Scientist: A lone tryptophan, set among acidic residues, marks this site on the bacterial transcription elongation factor GreA.

The target is: MSNDSMLSQEGFDKLTKELEFLKGPERQRIAENIREAKSHGDLKENAMYHEAKLNQTRLESRIAELERVLMHAQIIDMEHEEGTAHLGSKIVLEDLEWGDKMKIELVGAFEADPINDLISVAAPMGAALLGKRAGEEIEVEAPAGTQKYKILSVD

The starting nanobody is: QVQLVESGGGLVQAGGSLRLSCTASGRNFLIAKMAWFRQAPGKERDRVSAIIVYFGLTWYHDSVKGRFTISRDNAKNTVYLQMNSLKPEDTAVYYCAALIRDPDSDGKKKTYWGQGTQVTVSS

Structure prediction before any mutation:
């Protein structure tokens, strides 16, 4: 239950800003889209209206989720040695199989978004990185077998 | 044995968009990593973008950052390349590659290649 609530101070601030945006400008924009969809009529009105209502449902669901997470947030400020990976670290990794270099940021479970290079410290990759330094190699188990990485930089 | 099939190529005007797809098929295989490469006439094959499947980490060549997006659908063993703001310089044969562990790999991961799909961007 508490894994969702672990945030850095930066993470908490980002989610607070998102919540403010969603409750203000974005909610107003979607309300305007619904009003516009109602004003057209016939086939265009039906498709536009249903899309706008779906977006409203998604918006309100996200707002409720953010309010819950922020209400129960546990802000984690990890003490760490300089140059070691921790919650909030930005890390450059080299994939040792194909040589690709990837930049990631270590975040809490709620903030995780691998498509945008935000990796949970609770996930296998994040856990393997905690406490490591540039120059170290890590191995991470995955369904297709072990994957090997070299840490090129931390922060 | 595993096969990769690309689709979605074609002719498009500069500034336009295309979405490539690549589907892996076969029995008893696991995909570790997928990538898109491209080869223009008279040039070497270049890596365009890659995704580490399990972790969702992505990489982009600098020439396509902000314009191309790699994504995947695990349920269909399919990777996509959304190409926006296309330029004539993007004209090439695009190849899908995948790093795969299957029965024929004897416990090791091997790279498999598709046959390619032509993308032509006219000015």
């Amino acid at each position: 239950m508490s894994n969702d609530s672990m945030l850095s101070q930066e993470g908490f601030d980002k989610l607070t800003k998102e919540l403010e945006f969603l409750k203000g400008p974005e909610r107003q924009r979607i309300a305007e889209n619904i009003r516009e969809a109602k004003s057209h009529g016939d086939l265009k009105e039906n498709a536009m209206y249903h899309e706008a209502k779906l977006n409203q449902t998604r918006l309100e669901s996200r707002i409720a989720e953010l309010e819950r997470v922020l209400m129960h947030a546990q802000i984690i400020d990890m003490e760490h040695e300089e140059g070691t990976a921790h919650l909030g670290s930005k890390i450059v990794l080299e994939d040792l199989e194909w040589g690709d270099k990837m930049k990631i940021e270590l975040v809490g479970a709620f903030e995780a978004d691998p498509i945008n290079d935000l990796i949970s410290v609770a996930a296998p990759m994040g856990a393997a990185l905690l406490g490591k330094r540039a120059g170290e190699e890590i191995e991470v188990e995955a369904p297709a077998g072990t994957q090997k990485y070299k840490i090129l930089s931390v922060d | 044995q595993v096969q990769l099939v690309e689709s979605g190529g074609g002719l498009v005007q500069a500034g336009g968009s295309l979405r490539l797809s690549c589907t892996a098929s076969g029995r008893n295989f696991l995909i570790a990593k997928m990538a898109w490469f491209r080869q223009a006439p008279g040039k070497e094959r270049d890596r365009v973008s890659a995704i580490i499947v399990y972790f969702g980490l992505t990489w982009y060549h600098d020439s396509v950052k902000g314009r191309f997006t790699i994504s995947r659908d695990n349920a269909k063993n399919t990777v996509y390349l959304q190409m926006n703001s296309l330029k004539p310089e993007d004209t090439a044969v695009y190849y899908c590659a995948a790093l795969i562990r299957d029965p024929d790999s004897d416990g090791k991961k091997k790279t498999y290649w598709g046959q390619g799909t032509q993308v032509t961007v006219s000015s």

Numbering runs sequentially along each chain, not by an antibody scheme. What kind of evidence do we have?

Colleague: Every structure and every statement about binding here comes from computational prediction, not measurement.

Scientist: The first variant changes the binder's I to T at position 31, A to G at 32 and F to Y at 55. How does it fare?

Colleague: It ranks worse than the start. Neither design can be placed confidently on the target, so contacts cannot explain the drop.

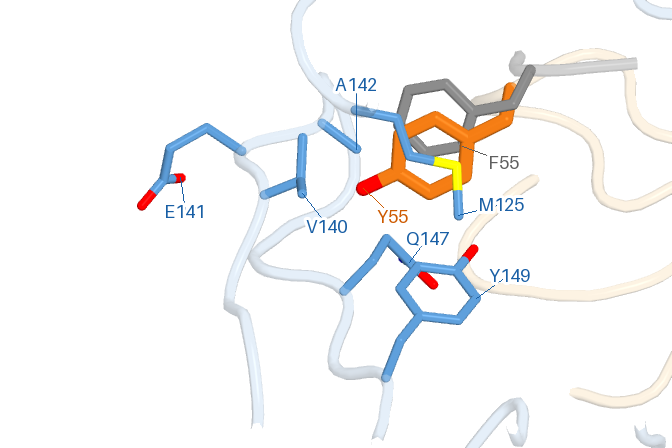
F to Y at binder position 55, with the old side chain gray, the new one orange, and target residues including M125, V140 and Y149 blue. These views use one predicted model apiece and draw its polar contacts as dashes; the text goes by what most predictions agree on, which may be fewer bonds.

Scientist: What about K to N at position 33, in CDR1?

Colleague: Predicted binding is reduced. The edit removes a positive charge, but again there is no reliable pose to interpret.

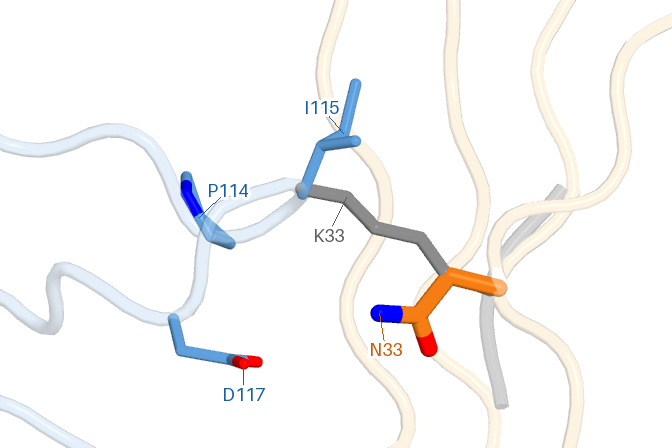
K to N at position 33, with the old binder laid onto the new pose near target P114, I115 and D117.

Scientist: And I to T at position 52, P to L at 103 and K to R at 109?

Colleague: Predicted binding is essentially unchanged, so the start remains the running best. A pose does emerge, with R109 in CDR3 forming a salt bridge to target E97 and a hydrogen bond to the T146 backbone. Binder T52 only grazes the target, and L103 makes no consistent contact.

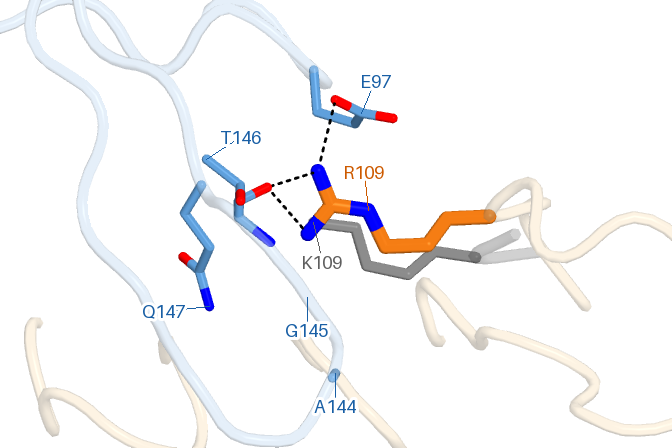
K to R at position 109, with target E97 and A144 through Q147.

Scientist: L to Y at position 99?

Colleague: This CDR3 edit scores below the start. With both poses uncertain, the cause is unclear.

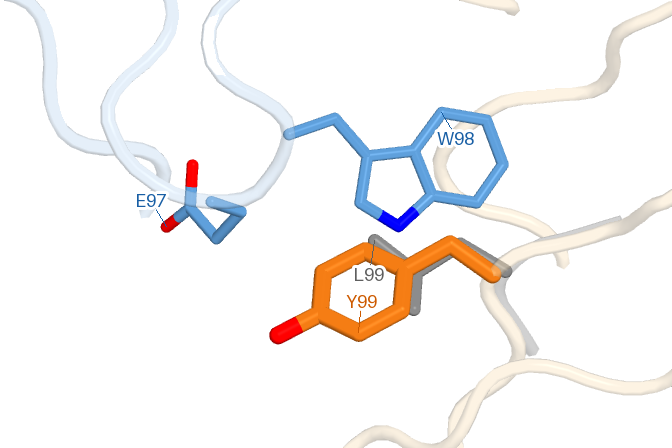
L to Y at position 99, beside target E97 and W98.

Scientist: How about L to I at position 30?

Colleague: It scores about level with the start and is not kept. This CDR1 isoleucine rests against target P143 and A144, without evident benefit.

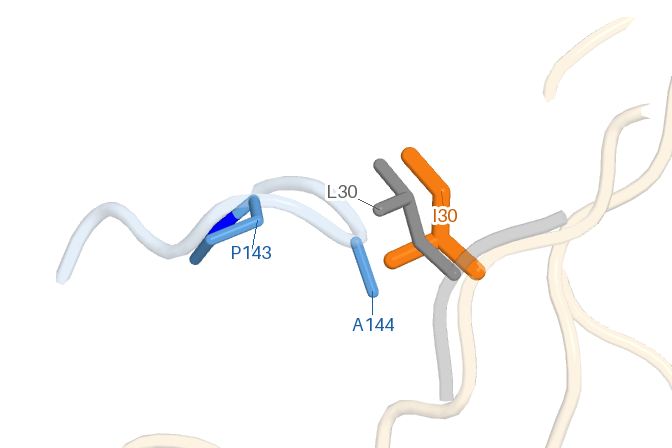
L to I at position 30, beside target P143 and A144.

Scientist: What does Y to D at position 54 do?

Colleague: Predicted binding is improved, and this becomes the running best. Where the start has no settled pose, D54 in CDR2 lies against target A142 and P143. A shorter side chain may fit beside that loop more easily.

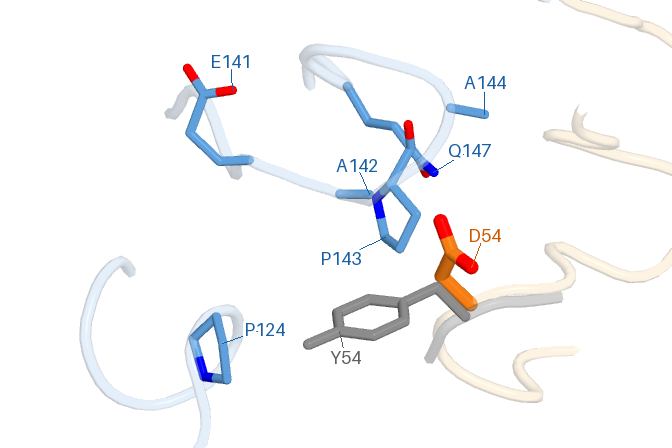
Y to D at position 54, with target E141 through A144.

Scientist: With D54 in place, what about K to I at position 109?

Colleague: That is expected to hurt. The lysine pairs with target E97 and hydrogen-bonds to the T146 backbone. Isoleucine can do neither, which may be why the pose becomes uncertain.

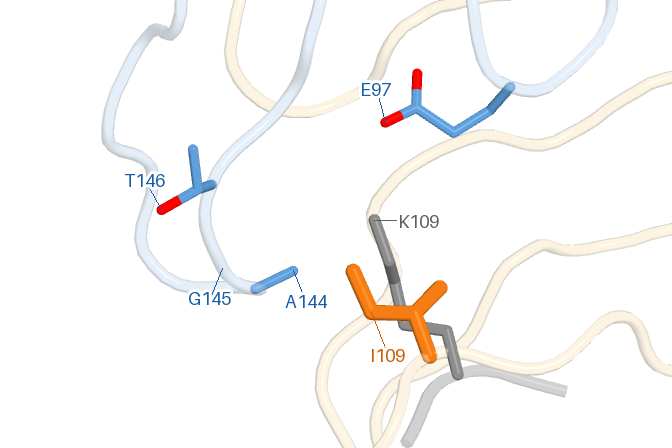
K to I at position 109, near target E97 and T146.

Scientist: And I to Y at position 52, in CDR2?

Colleague: Predicted affinity increases greatly, giving a new running best. Isoleucine touches target M102 and Y149. Tyrosine keeps both and hydrogen-bonds to target D95 and D100, so a ring tipped with a hydroxyl seems to suit this partly greasy, partly acidic patch. Nearby, binder W59 shifts from target K101 to M102.

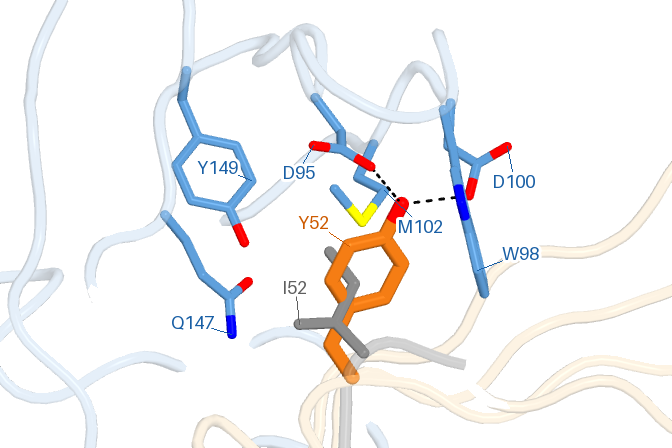
I to Y at position 52, among target D95, D100, M102 and Y149.

Scientist: What about F to Y at position 55, now alone?

Colleague: It ranks far worse than the running best. This CDR2 phenylalanine nestles among target M125, V140, A142, Q147 and Y149, while the variant has no dependable pose. The largely nonpolar pocket probably cannot accommodate a hydroxyl.

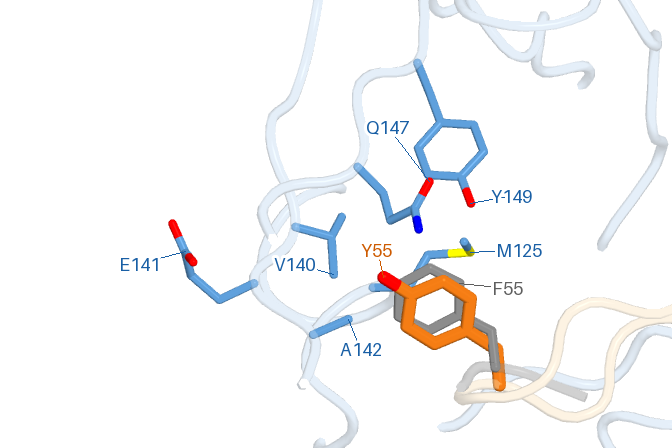
F to Y at position 55, among target M125, V140, A142 and Y149.

Scientist: Suppose we combine K to R at position 33, R to L at 101 and K to R at 109?

Colleague: The variant ranks better, and all three edits carry forward. Binder R33 retains salt bridges to target D95 and E97 and adds a hydrogen bond to Q147. Binder R109 and D54 gain hydrogen bonds to the target's A144 backbone, while binder L101 touches A144 as its predecessor does. Arginine's extra donor groups plausibly help, but no single edit can be credited.

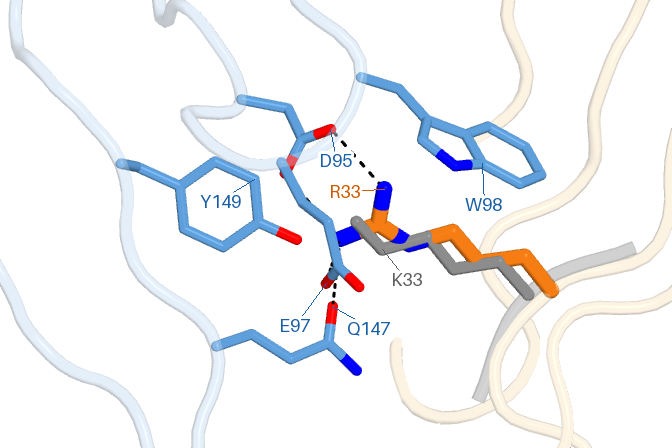
K to R at position 33, with target D95, E97, W98 and Q147.

Scientist: L to F at position 30?

Colleague: Predicted binding is about unchanged, so leucine stays. The ring reaches target P143 as well as A144, but binder R33 loses its bond to target Q147.

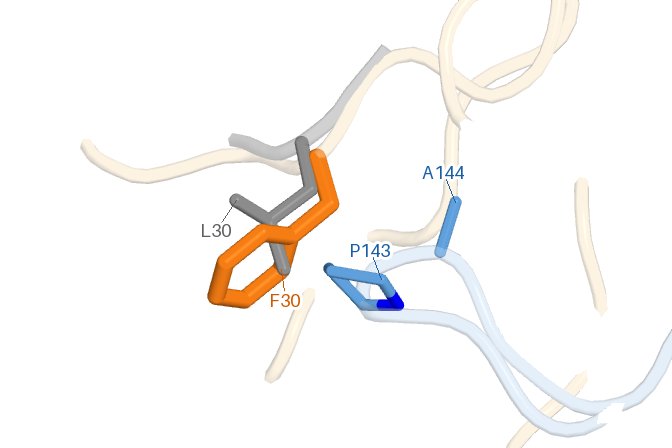
L to F at position 30, beside target P143 and A144.

Scientist: What of I to M at position 31, G to V at 56 and L to D at 101?

Colleague: Predicted affinity decreases sharply, and the pose becomes unreliable. In the running best, I31 and G56 only brush the target, while L101 leans on target A144. A negative charge may suit that nonpolar contact poorly, though any of these edits could be responsible.

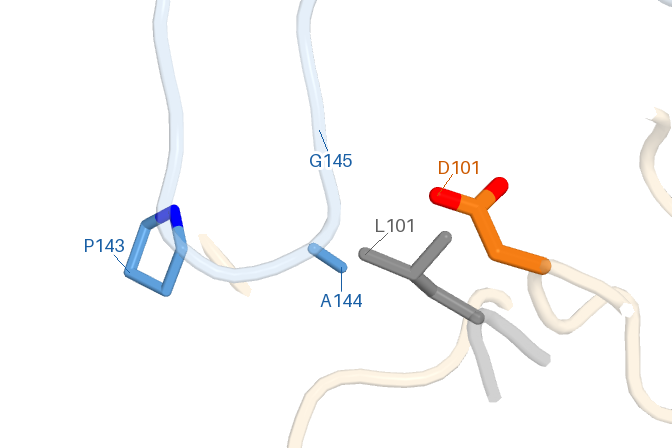
L to D at position 101, with the variant laid onto the earlier pose near target P143, A144 and G145.

Scientist: And A to S at position 50?

Colleague: It scores below the running best. The CDR2 alanine skims target W98 and D100, and serine adds a hydrogen bond to D100, so the contacts do not explain the loss.

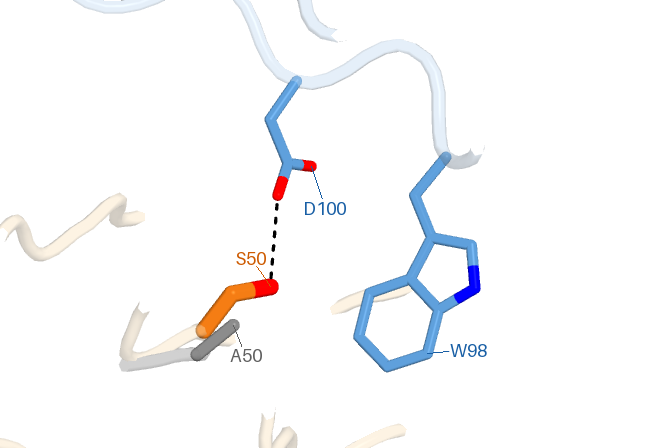
A to S at position 50, near target W98 and D100.

Scientist: How does Y to A at position 52 compare?

Colleague: Predicted binding is greatly reduced. Alanine gives up the contacts with target D95, D100 and M102 and hardly reaches Y149. Binder R33 also loses its salt bridge to target E97, suggesting that tyrosine supports neighboring contacts too.

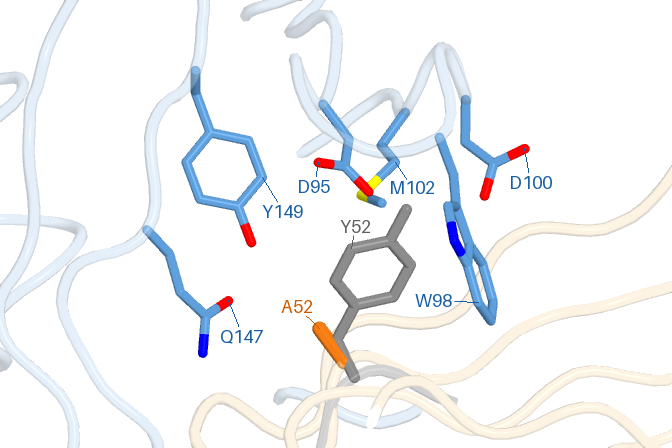
Y to A at position 52, with target D95, D100, M102 and Y149.

Scientist: What about R to K at position 33, A to R at 50 and Y to E at 52?

Colleague: Together they are expected to hurt badly. Binder R50 gains a salt bridge to target D100, but E52 puts negative charge beside target D95, and binder D54, F55 and L57 all give up some contact. Repulsion and the missing ring are plausible causes, though neither is isolated here.

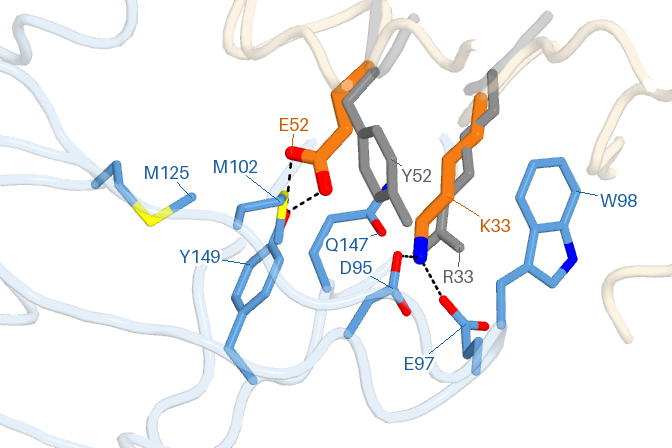
Y to E at position 52 and R to K at 33, with target D95, E97, W98 and Y149.

Scientist: And I to V at position 31, Y to W at 52 and L to V at 101?

Colleague: That scores far below the running best. Tryptophan covers the same residues as tyrosine but trades the hydrogen bond to target D100 for one to Y149. Both valines scarcely reach target A144, binder R33 loses its bridge to target E97, and binder R109 loses its bond to target A144. The blame may be shared.

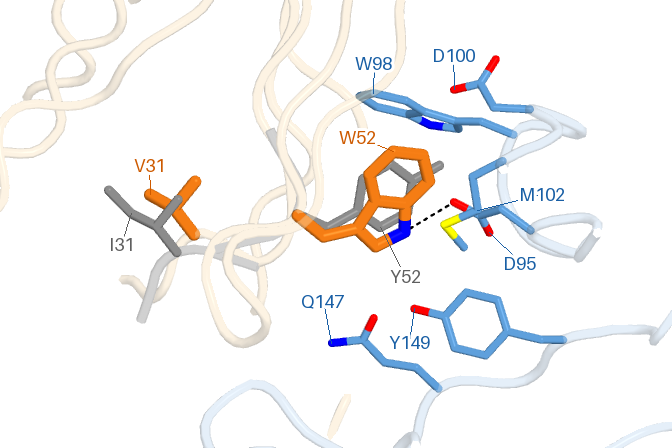
Y to W at position 52 and I to V at 31, with target D95, D100, M102 and Y149.

Scientist: Which design is best overall?

Colleague: The one carrying R33, Y52, D54, L101 and R109. It ranks far better than the start, and its interface is predicted with moderate confidence.

Its sequence is: QVQLVESGGGLVQAGGSLRLSCTASGRNFLIARMAWFRQAPGKERDRVSAIYVDFGLTWYHDSVKGRFTISRDNAKNTVYLQMNSLKPEDTAVYYCAALILDPDSDGKRKTYWGQGTQVTVSS

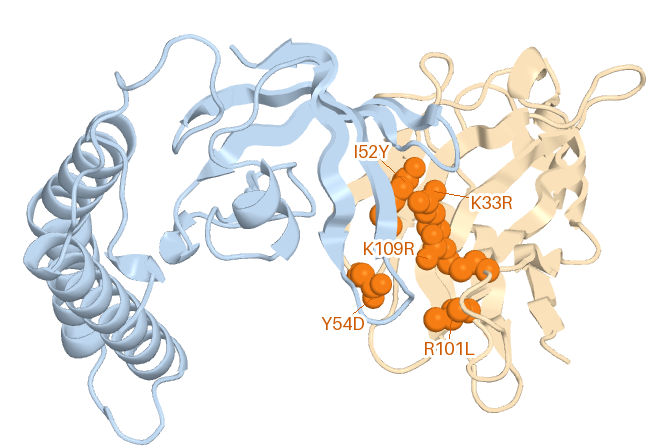
The final complex, with the target pale blue, the binder pale orange and side chains that differ from the start as orange spheres.

Scientist: So what does this target want from a binder?

Colleague: The predictions favor tyrosine at 52 to reach target D95 and D100, phenylalanine at 55 for the nonpolar pocket, and aspartate over tyrosine at 54. They also favor positive side chains at 33 and 109, facing target E97. Binder A35, R47 and L99 surround target W98, and binder L57 and W59 cover target M102, though the preferences there are largely untested. The predictions argue against a hydroxyl at 55, isoleucine at 109, serine at 50, and a small or, probably, acidic residue at 52.